Side-chain changes in a minibinder against a DUF3368 domain protein

The target was a bacterial DUF3368 domain-containing protein.

Target sequence: MTEKKWILNSSPVITFGKLERISLLEEMCDEMVIPKGVAYEISQGTEDDPAKQWIESDGKKHITDIGSVKPIVSAWDIGLGESEVISWCYEHRDYTAIIDDRAAKNCALSLSVKVRGTIGIILLAKQMNKIDQASQLLNRLPLIGFRIKPDILRAAMKLTNEQ

Starting binder sequence: SKEKKRKALDKAFDEAGDLVQDFIPQDPAEWEFFEPSGEKVSEFLRKLLKFLERLKKALEEEGKDNKKKLKIVDIYIKRVRKVMKKNGIKEEQ

Modelled complex:
């Protein structure tokens, strides 16, 4: 069985907070890293934001000083959090970058960095039998403000084989 | 027009990313948790592979300034083929 080592940007943590499923992220991976910069960004949320509450309490143990962004990553002109996550994975090839931004995902792929987004995590959770109904979480994504194209949502739903 | 064709290619490239990056794992062993050779999954993978191959051809025919996109599309094709091969899914039906 392959160890799952994840380093997370803010968007997946905030999204799973709104889904009320942050504990699922902790259950699915063997090692979790959240860069200090990402943790700071999450902490700037509203006081009732579940991701903020989590990163300031039980989530503190995952906060890690990443060091500097690699020059090869900074050339892509993507967000700071994404740049830190990908730079870490560039040096730590056994980690998967958990990010949602398309430009950041393209950067990761061009550098042979493993990458997965929020939709992929939900599908993986179903495959790992950590959740019974992936379709319930997928259908909530648009409702909580996660941008997802209708065709992509429809494909994800079909692949769950829950209808 | 050339501008409309370029915009359509950019849209198709983004759609390829949406489909592969969210649904097709880098490690083909992670795919074994799906119904790996079910009819719906096999149809999805075959259609996706055909889509990616057509996108690659279209990007090559458009010419210069597509090197990064072509590298990424090649990664997508290779990833889909690895998942299909591991699960005994033939590229043609």
């Amino acid at each position: 069985m392959t160890e799952k080592k994840w380093i997370l940007n803010s968007s997946p943590v905030i999204t799973f907070g709104k889904l009320e499923r942050i504990s699922l992220l902790e259950e699915m991976c063997d090692e979790m890293v959240i860069p200090k910069g990402v943790a700071y960004e999450i902490s700037q949320g509203t006081e009732d934001d579940p991701a903020k509450q989590w990163i300031e309490s039980d989530g503190k143990k995952h906060i890690t000083d990443i060091g500097s962004v690699k020059p090869i990553v900074s050339a892509w002109d993507i967000g700071l959090g994404e740049s830190e996550v990908i730079s870490w994975c560039y040096e730590h090839r056994d980690y998967t970058a958990i990010i949602d931004d398309r430009a950041a995902k393209n950067c990761a792929l061009s550098l042979s960095v493993k990458v997965r987004g929020t939709i992929g995590i939900i599908l993986l959770a179903k495959q790992m039998n950590k959740i019974d109904q992936a379709s319930q979480l997928l259908n909530r994504l648009p409702l909580i403000g996660f941008r997802i194209k209708p065709d992509i949502l429809r494909a994800a739903m079909k692949l769950t084989n829950e209808q | 027009s050339k501008e409309k064709k370029r915009k359509a290619l950019d849209k198709a490239f983004d759609e390829a990313g949406d489909l592969v990056q969210d649904f097709i794992p880098q490690d083909p062993a992670e795919w074994e948790f799906f119904e790996p050779s079910g009819e719906k999954v096999s149809e999805f993978l075959r259609k996706l592979l055909k889509f990616l191959e057509r996108l690659k051809k279209a990007l090559e025919e458009e010419g210069k300034d597509n090197k990064k996109k072509l590298k990424i599309v090649d990664i997508y094709i290779k990833r889909v083929r690895k998942v299909m091969k591991k699960n005994g899914i033939k590229e043609e039906q």

All structures and binding outcomes here were computed, and none was measured.

Once W31M and Y76L were made in the starting binder, the predicted interaction was strengthened. Loop position 31 had no consistent target contact with either side chain. In helix 3, Y76 had rested against target L109, which the smaller leucine only grazed, and binder E35 lost its hydrogen bond to target N161. These contacts did not explain the gain, and neither change could be credited alone. This mutant became the working design.

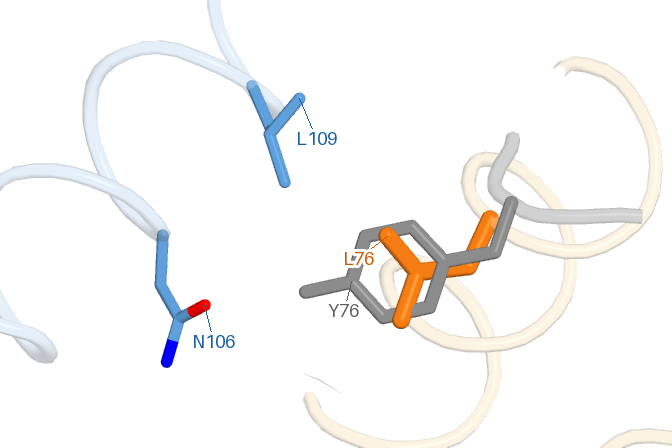
Y76L near target N106 and L109, with the old side chain gray, the new one orange and target residues blue. The close-ups each come from a single predicted structure, whose polar contacts are dashed; the text counts only contacts that most of the models share.

Predicted binding strength for P25E was lower than for the working design. The loop proline had only brushed target R116, whereas glutamate formed a salt bridge with it. Proline restricts the backbone, so the added flexibility may have cost more than the charge pair returned. P25 stayed.

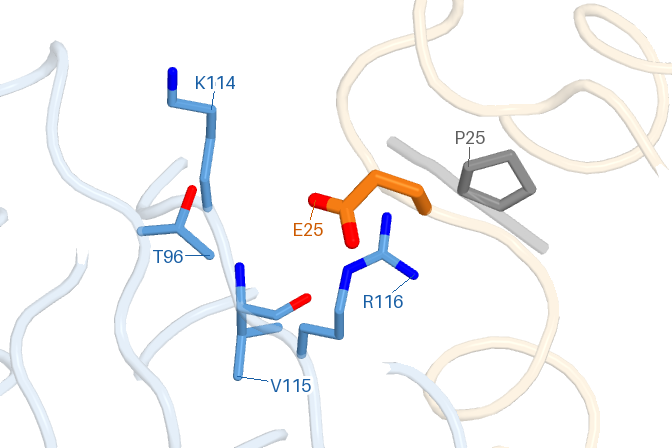
P25E with target K114, V115 and R116.

When D18T and D22N were introduced together in helix 1, the prediction was impaired binding. D18 had formed salt bridges with target R102 and K149, and D22 with target K105. The neutral replacements lost these while still touching target I152 and I119, respectively. Removing negative charge opposite basic residues was the likely cause, though the blame could not be divided. Both aspartates were retained.

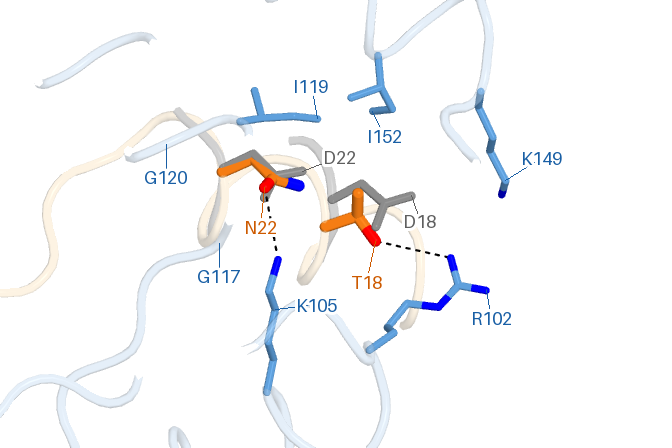
D18T and D22N with target R102, K105, I119, K149 and I152.

Next to the working design, the Q21W mutant was predicted to bind worse. In helix 1, Q21 lay against target K105 and L109. Tryptophan kept these contacts, reached target V115 and hydrogen-bonded to target N106. However, target R102 lost its hydrogen bond to the backbone of binder G17 and paired with binder D14. The bulky ring may have disturbed how the helix sat, and it was dropped.

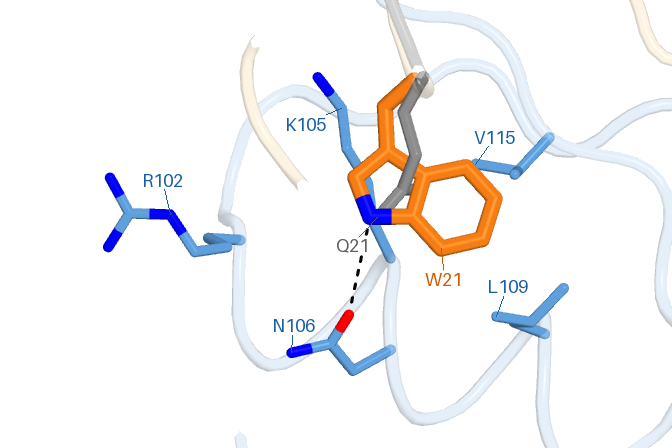
Q21W with target R102, K105, N106, L109 and V115.

D22W seemed to hurt binding in the model. Tryptophan lay against target I119 and I152 but could not replace the aspartate's salt bridge to target K105. Binder D18 also lost its bridge to target K149. Extra hydrophobic contact was apparently a poor exchange for these charge pairs, and D22 stayed.

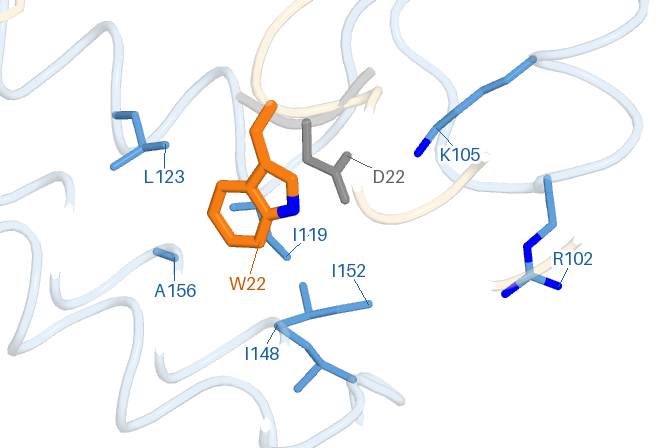
D22W with target K105, I119 and I152.

After F23L, the binder was expected to hold the target more tightly than the working design did. From helix 1, phenylalanine had touched a hydrophobic patch of target I119, L123, I152, A155, A156 and L159. Leucine kept only A155, A156 and L159, while binder F44 in helix 2 gained contact with A155. The smaller side chain may have let the helices settle more comfortably. L23 joined the working design.

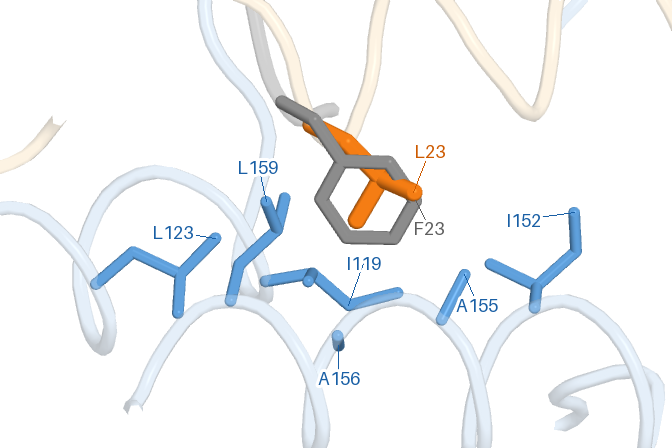
F23L with target I119, L123, I152, A155, A156 and L159.

Once L23W was made, the modelled interaction was severely undermined. Tryptophan touched target L123 and L159 but lost A155 and A156. Binder D22 picked up new contacts, while binder D18 lost its salt bridge to target K149. The ring was probably too large to sit against the alanines without displacing its neighbours. Leucine was kept.

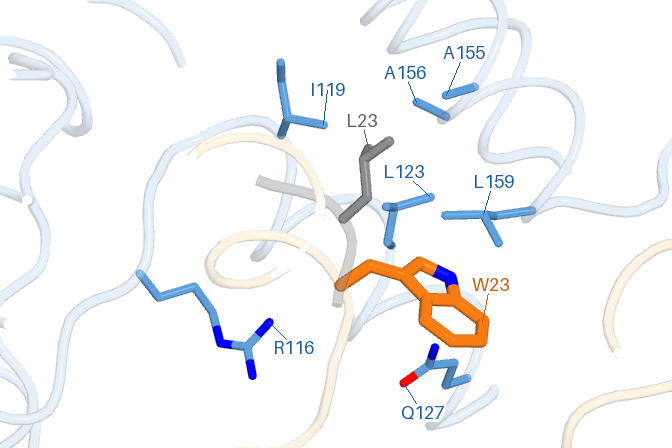
L23W with target L123, A155, A156 and L159.

Computed binding strength for the L19V and I75E mutant was below that of the working design. In helix 1, valine still touched target I152, and in helix 3, glutamate still touched target L109, although binder Q21 lost contact with that leucine. A charge beside a hydrophobic residue, or valine's shorter reach and weaker helix preference, could have been responsible. Neither change was kept.

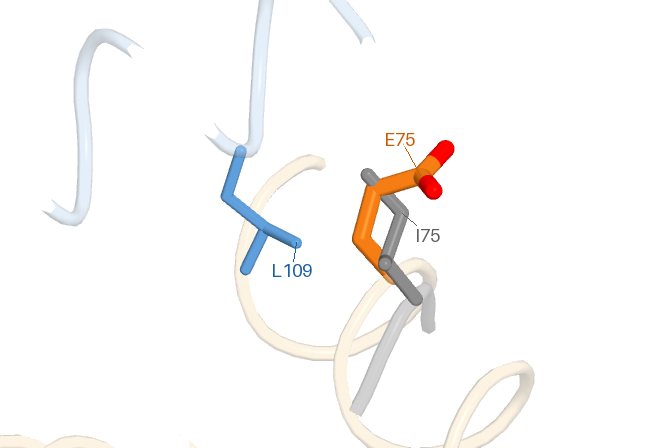
I75E beside target L109.

When L23V was introduced, the computed verdict was impairment. Valine still reached target A156 and L159 but no longer A155. Since the larger aromatics had also done worse than leucine, the patch seemed to want an intermediate size, with valine too short. The working design was unchanged.

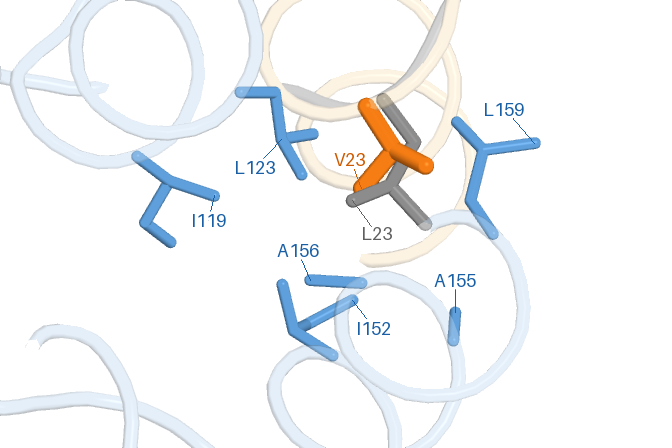
L23V with target A155, A156 and L159.

Compared with the working design, L23Q bound worse in the prediction. Glutamine kept leucine's partners, added target L123 and hydrogen-bonded to the backbone of target I152 and A156. Meanwhile binder D18 lost its bridge to target K149. Burying an amide strips it of water, and the new bonds apparently did not repay that cost on so hydrophobic a patch. L23 remained.

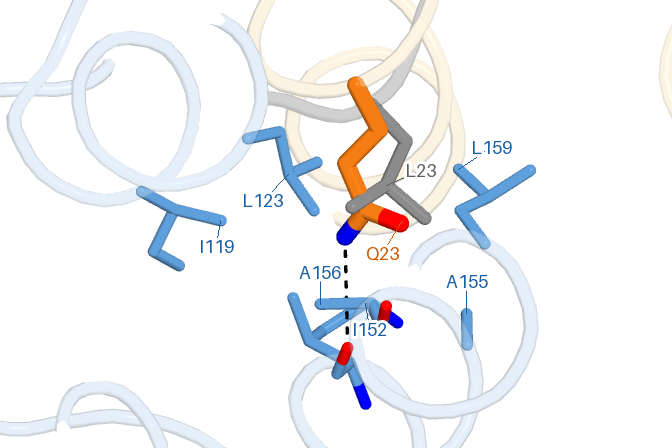
L23Q with target L123, I152, A155, A156 and L159.

D22N combined with F33A appeared to harm predicted binding. Asparagine still touched target I119, but the salt bridge to target K105 became a hydrogen bond. In the loop, alanine touched target Q127 as phenylalanine had. The result agreed with the earlier losses of charge at position 22, although removing the ring could also have mattered. Both changes were discarded.

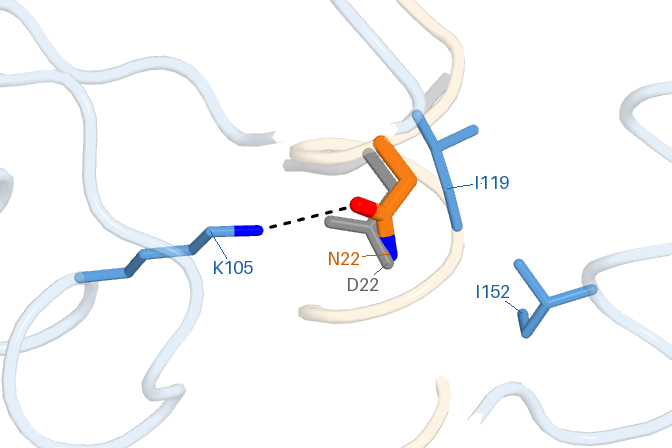
D22N with target K105 and I119.

After Q26N, the modelled hold on the target was looser than the working design's. The loop glutamine had lain against target K114, whereas the shorter asparagine had no lasting target contact. Binder D27 formed a salt bridge with K114 instead, and binder F34 lost target L159. Shortening the side chain seemed to rearrange the loop unfavorably, so Q26 stayed.

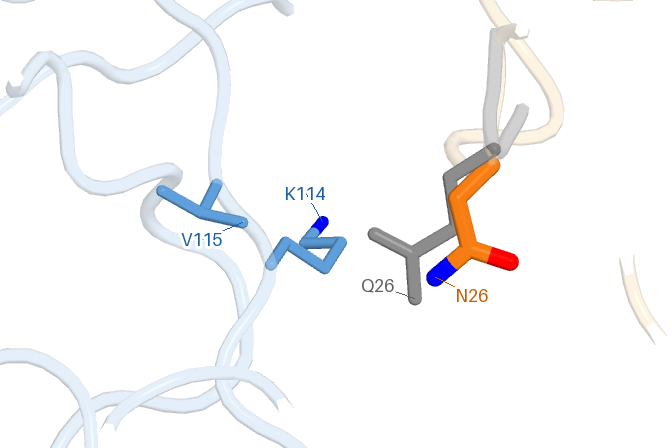
Q26N with target K114 and V115.

Once K40R was made in helix 2, the predicted interaction remained about as in the working design. Lysine had made no consistent target contact, while arginine touched target K158 and hydrogen-bonded to target N161. Such contacts near the target's chain end may have been worth little. The change was not adopted.

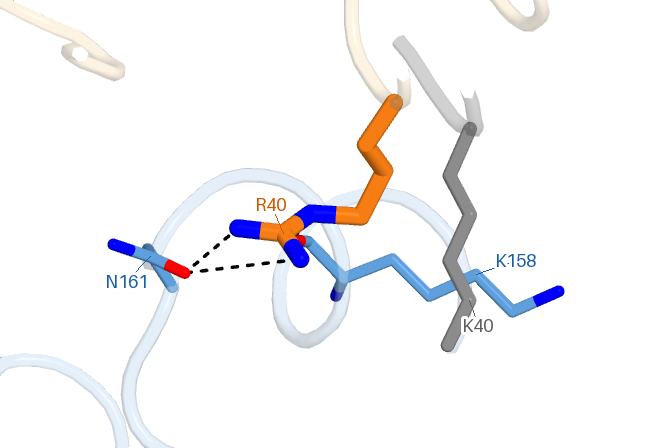
K40R with target K158 and N161.

Predicted binding strength for E32G was roughly level with the working design. Glutamate and glycine alike only skimmed target Q127, suggesting that the glutamate side chain contributed little from this loop position. Glycine was not carried forward.

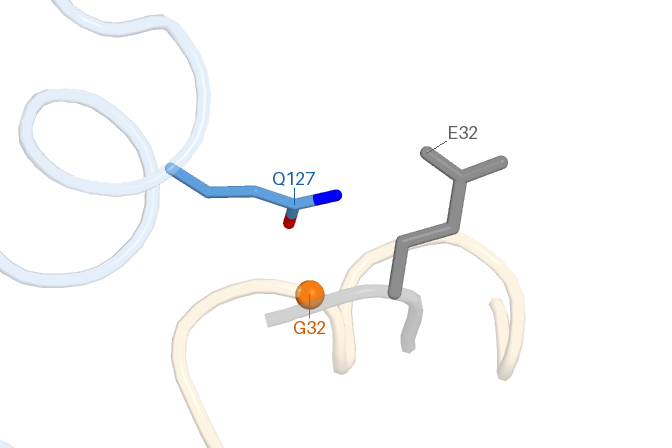
E32G near target Q127.

When Q21W was introduced again, now alongside L23, the prediction was a large impairment. Tryptophan once more added target V115 to glutamine's contacts with K105 and L109, but made no hydrogen bond to target N106. Binder D18 also lost its close contact with target R102. The contacts did not account for so large a loss, but bulk here had now been unfavorable in both backgrounds. It was set aside.

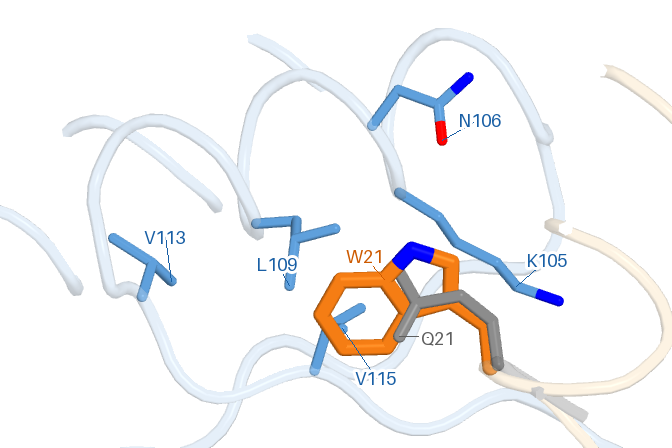
Q21W with target K105, N106, L109 and V115.

Next to the working design, the mutant with Q21N and E32K was predicted to bind better. Asparagine stayed against target K105 and let go of L109. Lysine made fuller contact with target Q127 than glutamate had, and binder E35 came to touch target N161. Less bulk at 21 or a better-seated loop could have helped, but neither change was tested alone. Both entered the working design.

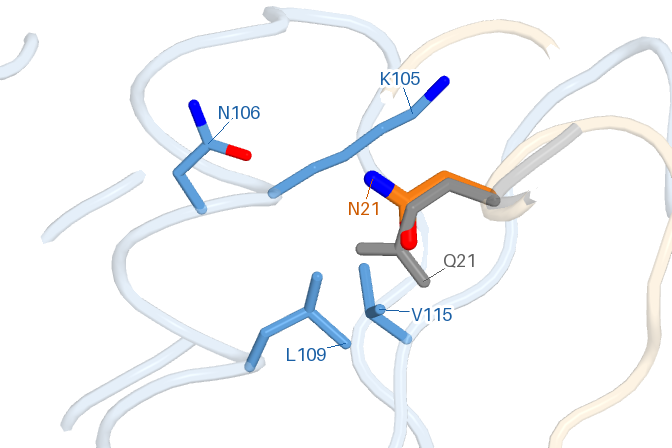
Q21N with target K105, N106, L109 and V115.

F34P seemed to help binding in the model. The loop phenylalanine had touched target K126, Q127, L159 and T160, whereas proline merely grazed target N161. The surrounding contacts changed too: binder E30 gained a salt bridge to target K4, the backbone of binder K32 hydrogen-bonded to Q127 in place of that of E30, and binder F33 met N161 as binder E35 and K40 left it. Proline may have steadied a loop shape that placed its neighbours better. The change was kept.

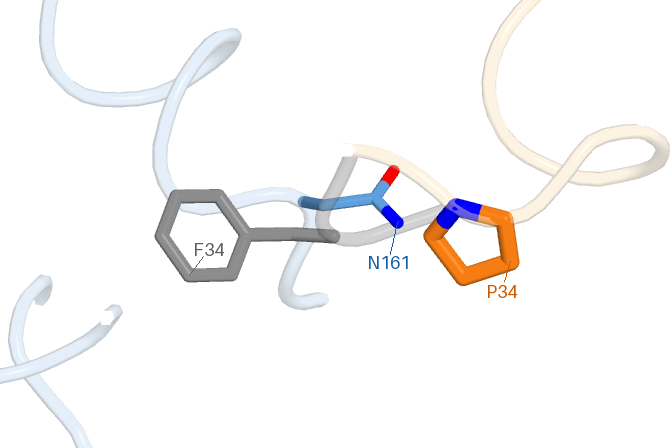
F34P near target N161, with the old binder laid onto the new pose.

The best design overall carried Q21N, F23L, W31M, E32K, F34P and Y76L. It was predicted to bind far better than the starting binder, and its interface was modelled with confidence.

Final binder sequence: SKEKKRKALDKAFDEAGDLVNDLIPQDPAEMKFPEPSGEKVSEFLRKLLKFLERLKKALEEEGKDNKKKLKIVDILIKRVRKVMKKNGIKEEQ

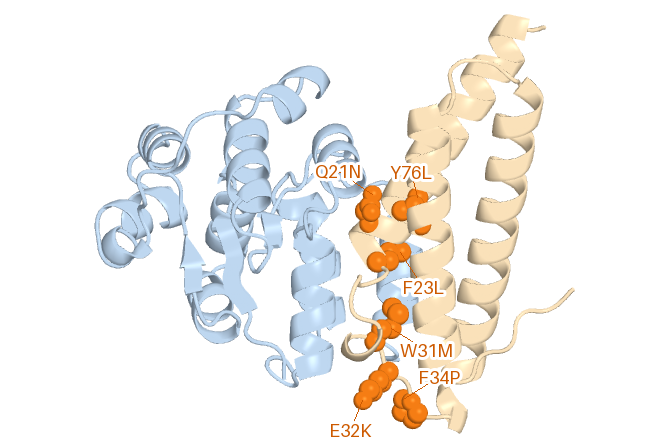
The final complex, with the target pale blue, the binder pale orange and side chains that differ from the start as orange spheres.

For this target, the predictions favored a binder whose helix 1 combined acidic residues with modest hydrophobic ones. Binder D18 paired with target R102 and K149, and D22 with target K105, supported by D14 against R102. Binder L19 covered target I152, and position 23 did best with leucine against target A155, A156 and L159. Binder M31, F33, V41 and F44 also gathered around L159, while I75 covered target L109. In the loop, the favored arrangement had prolines at 25 and 34, glutamine at 26, and E30 bridging to target K4 and R116.

The predictions argued against removing the helix 1 aspartates, placing tryptophan at 21, 22 or 23, or making position 23 shorter than leucine or polar. They also gave no reason to pursue contacts for their own sake, since several mutants gained a salt bridge or hydrogen bond without improving, while F23L and F34P improved with side chains that touched less of the target.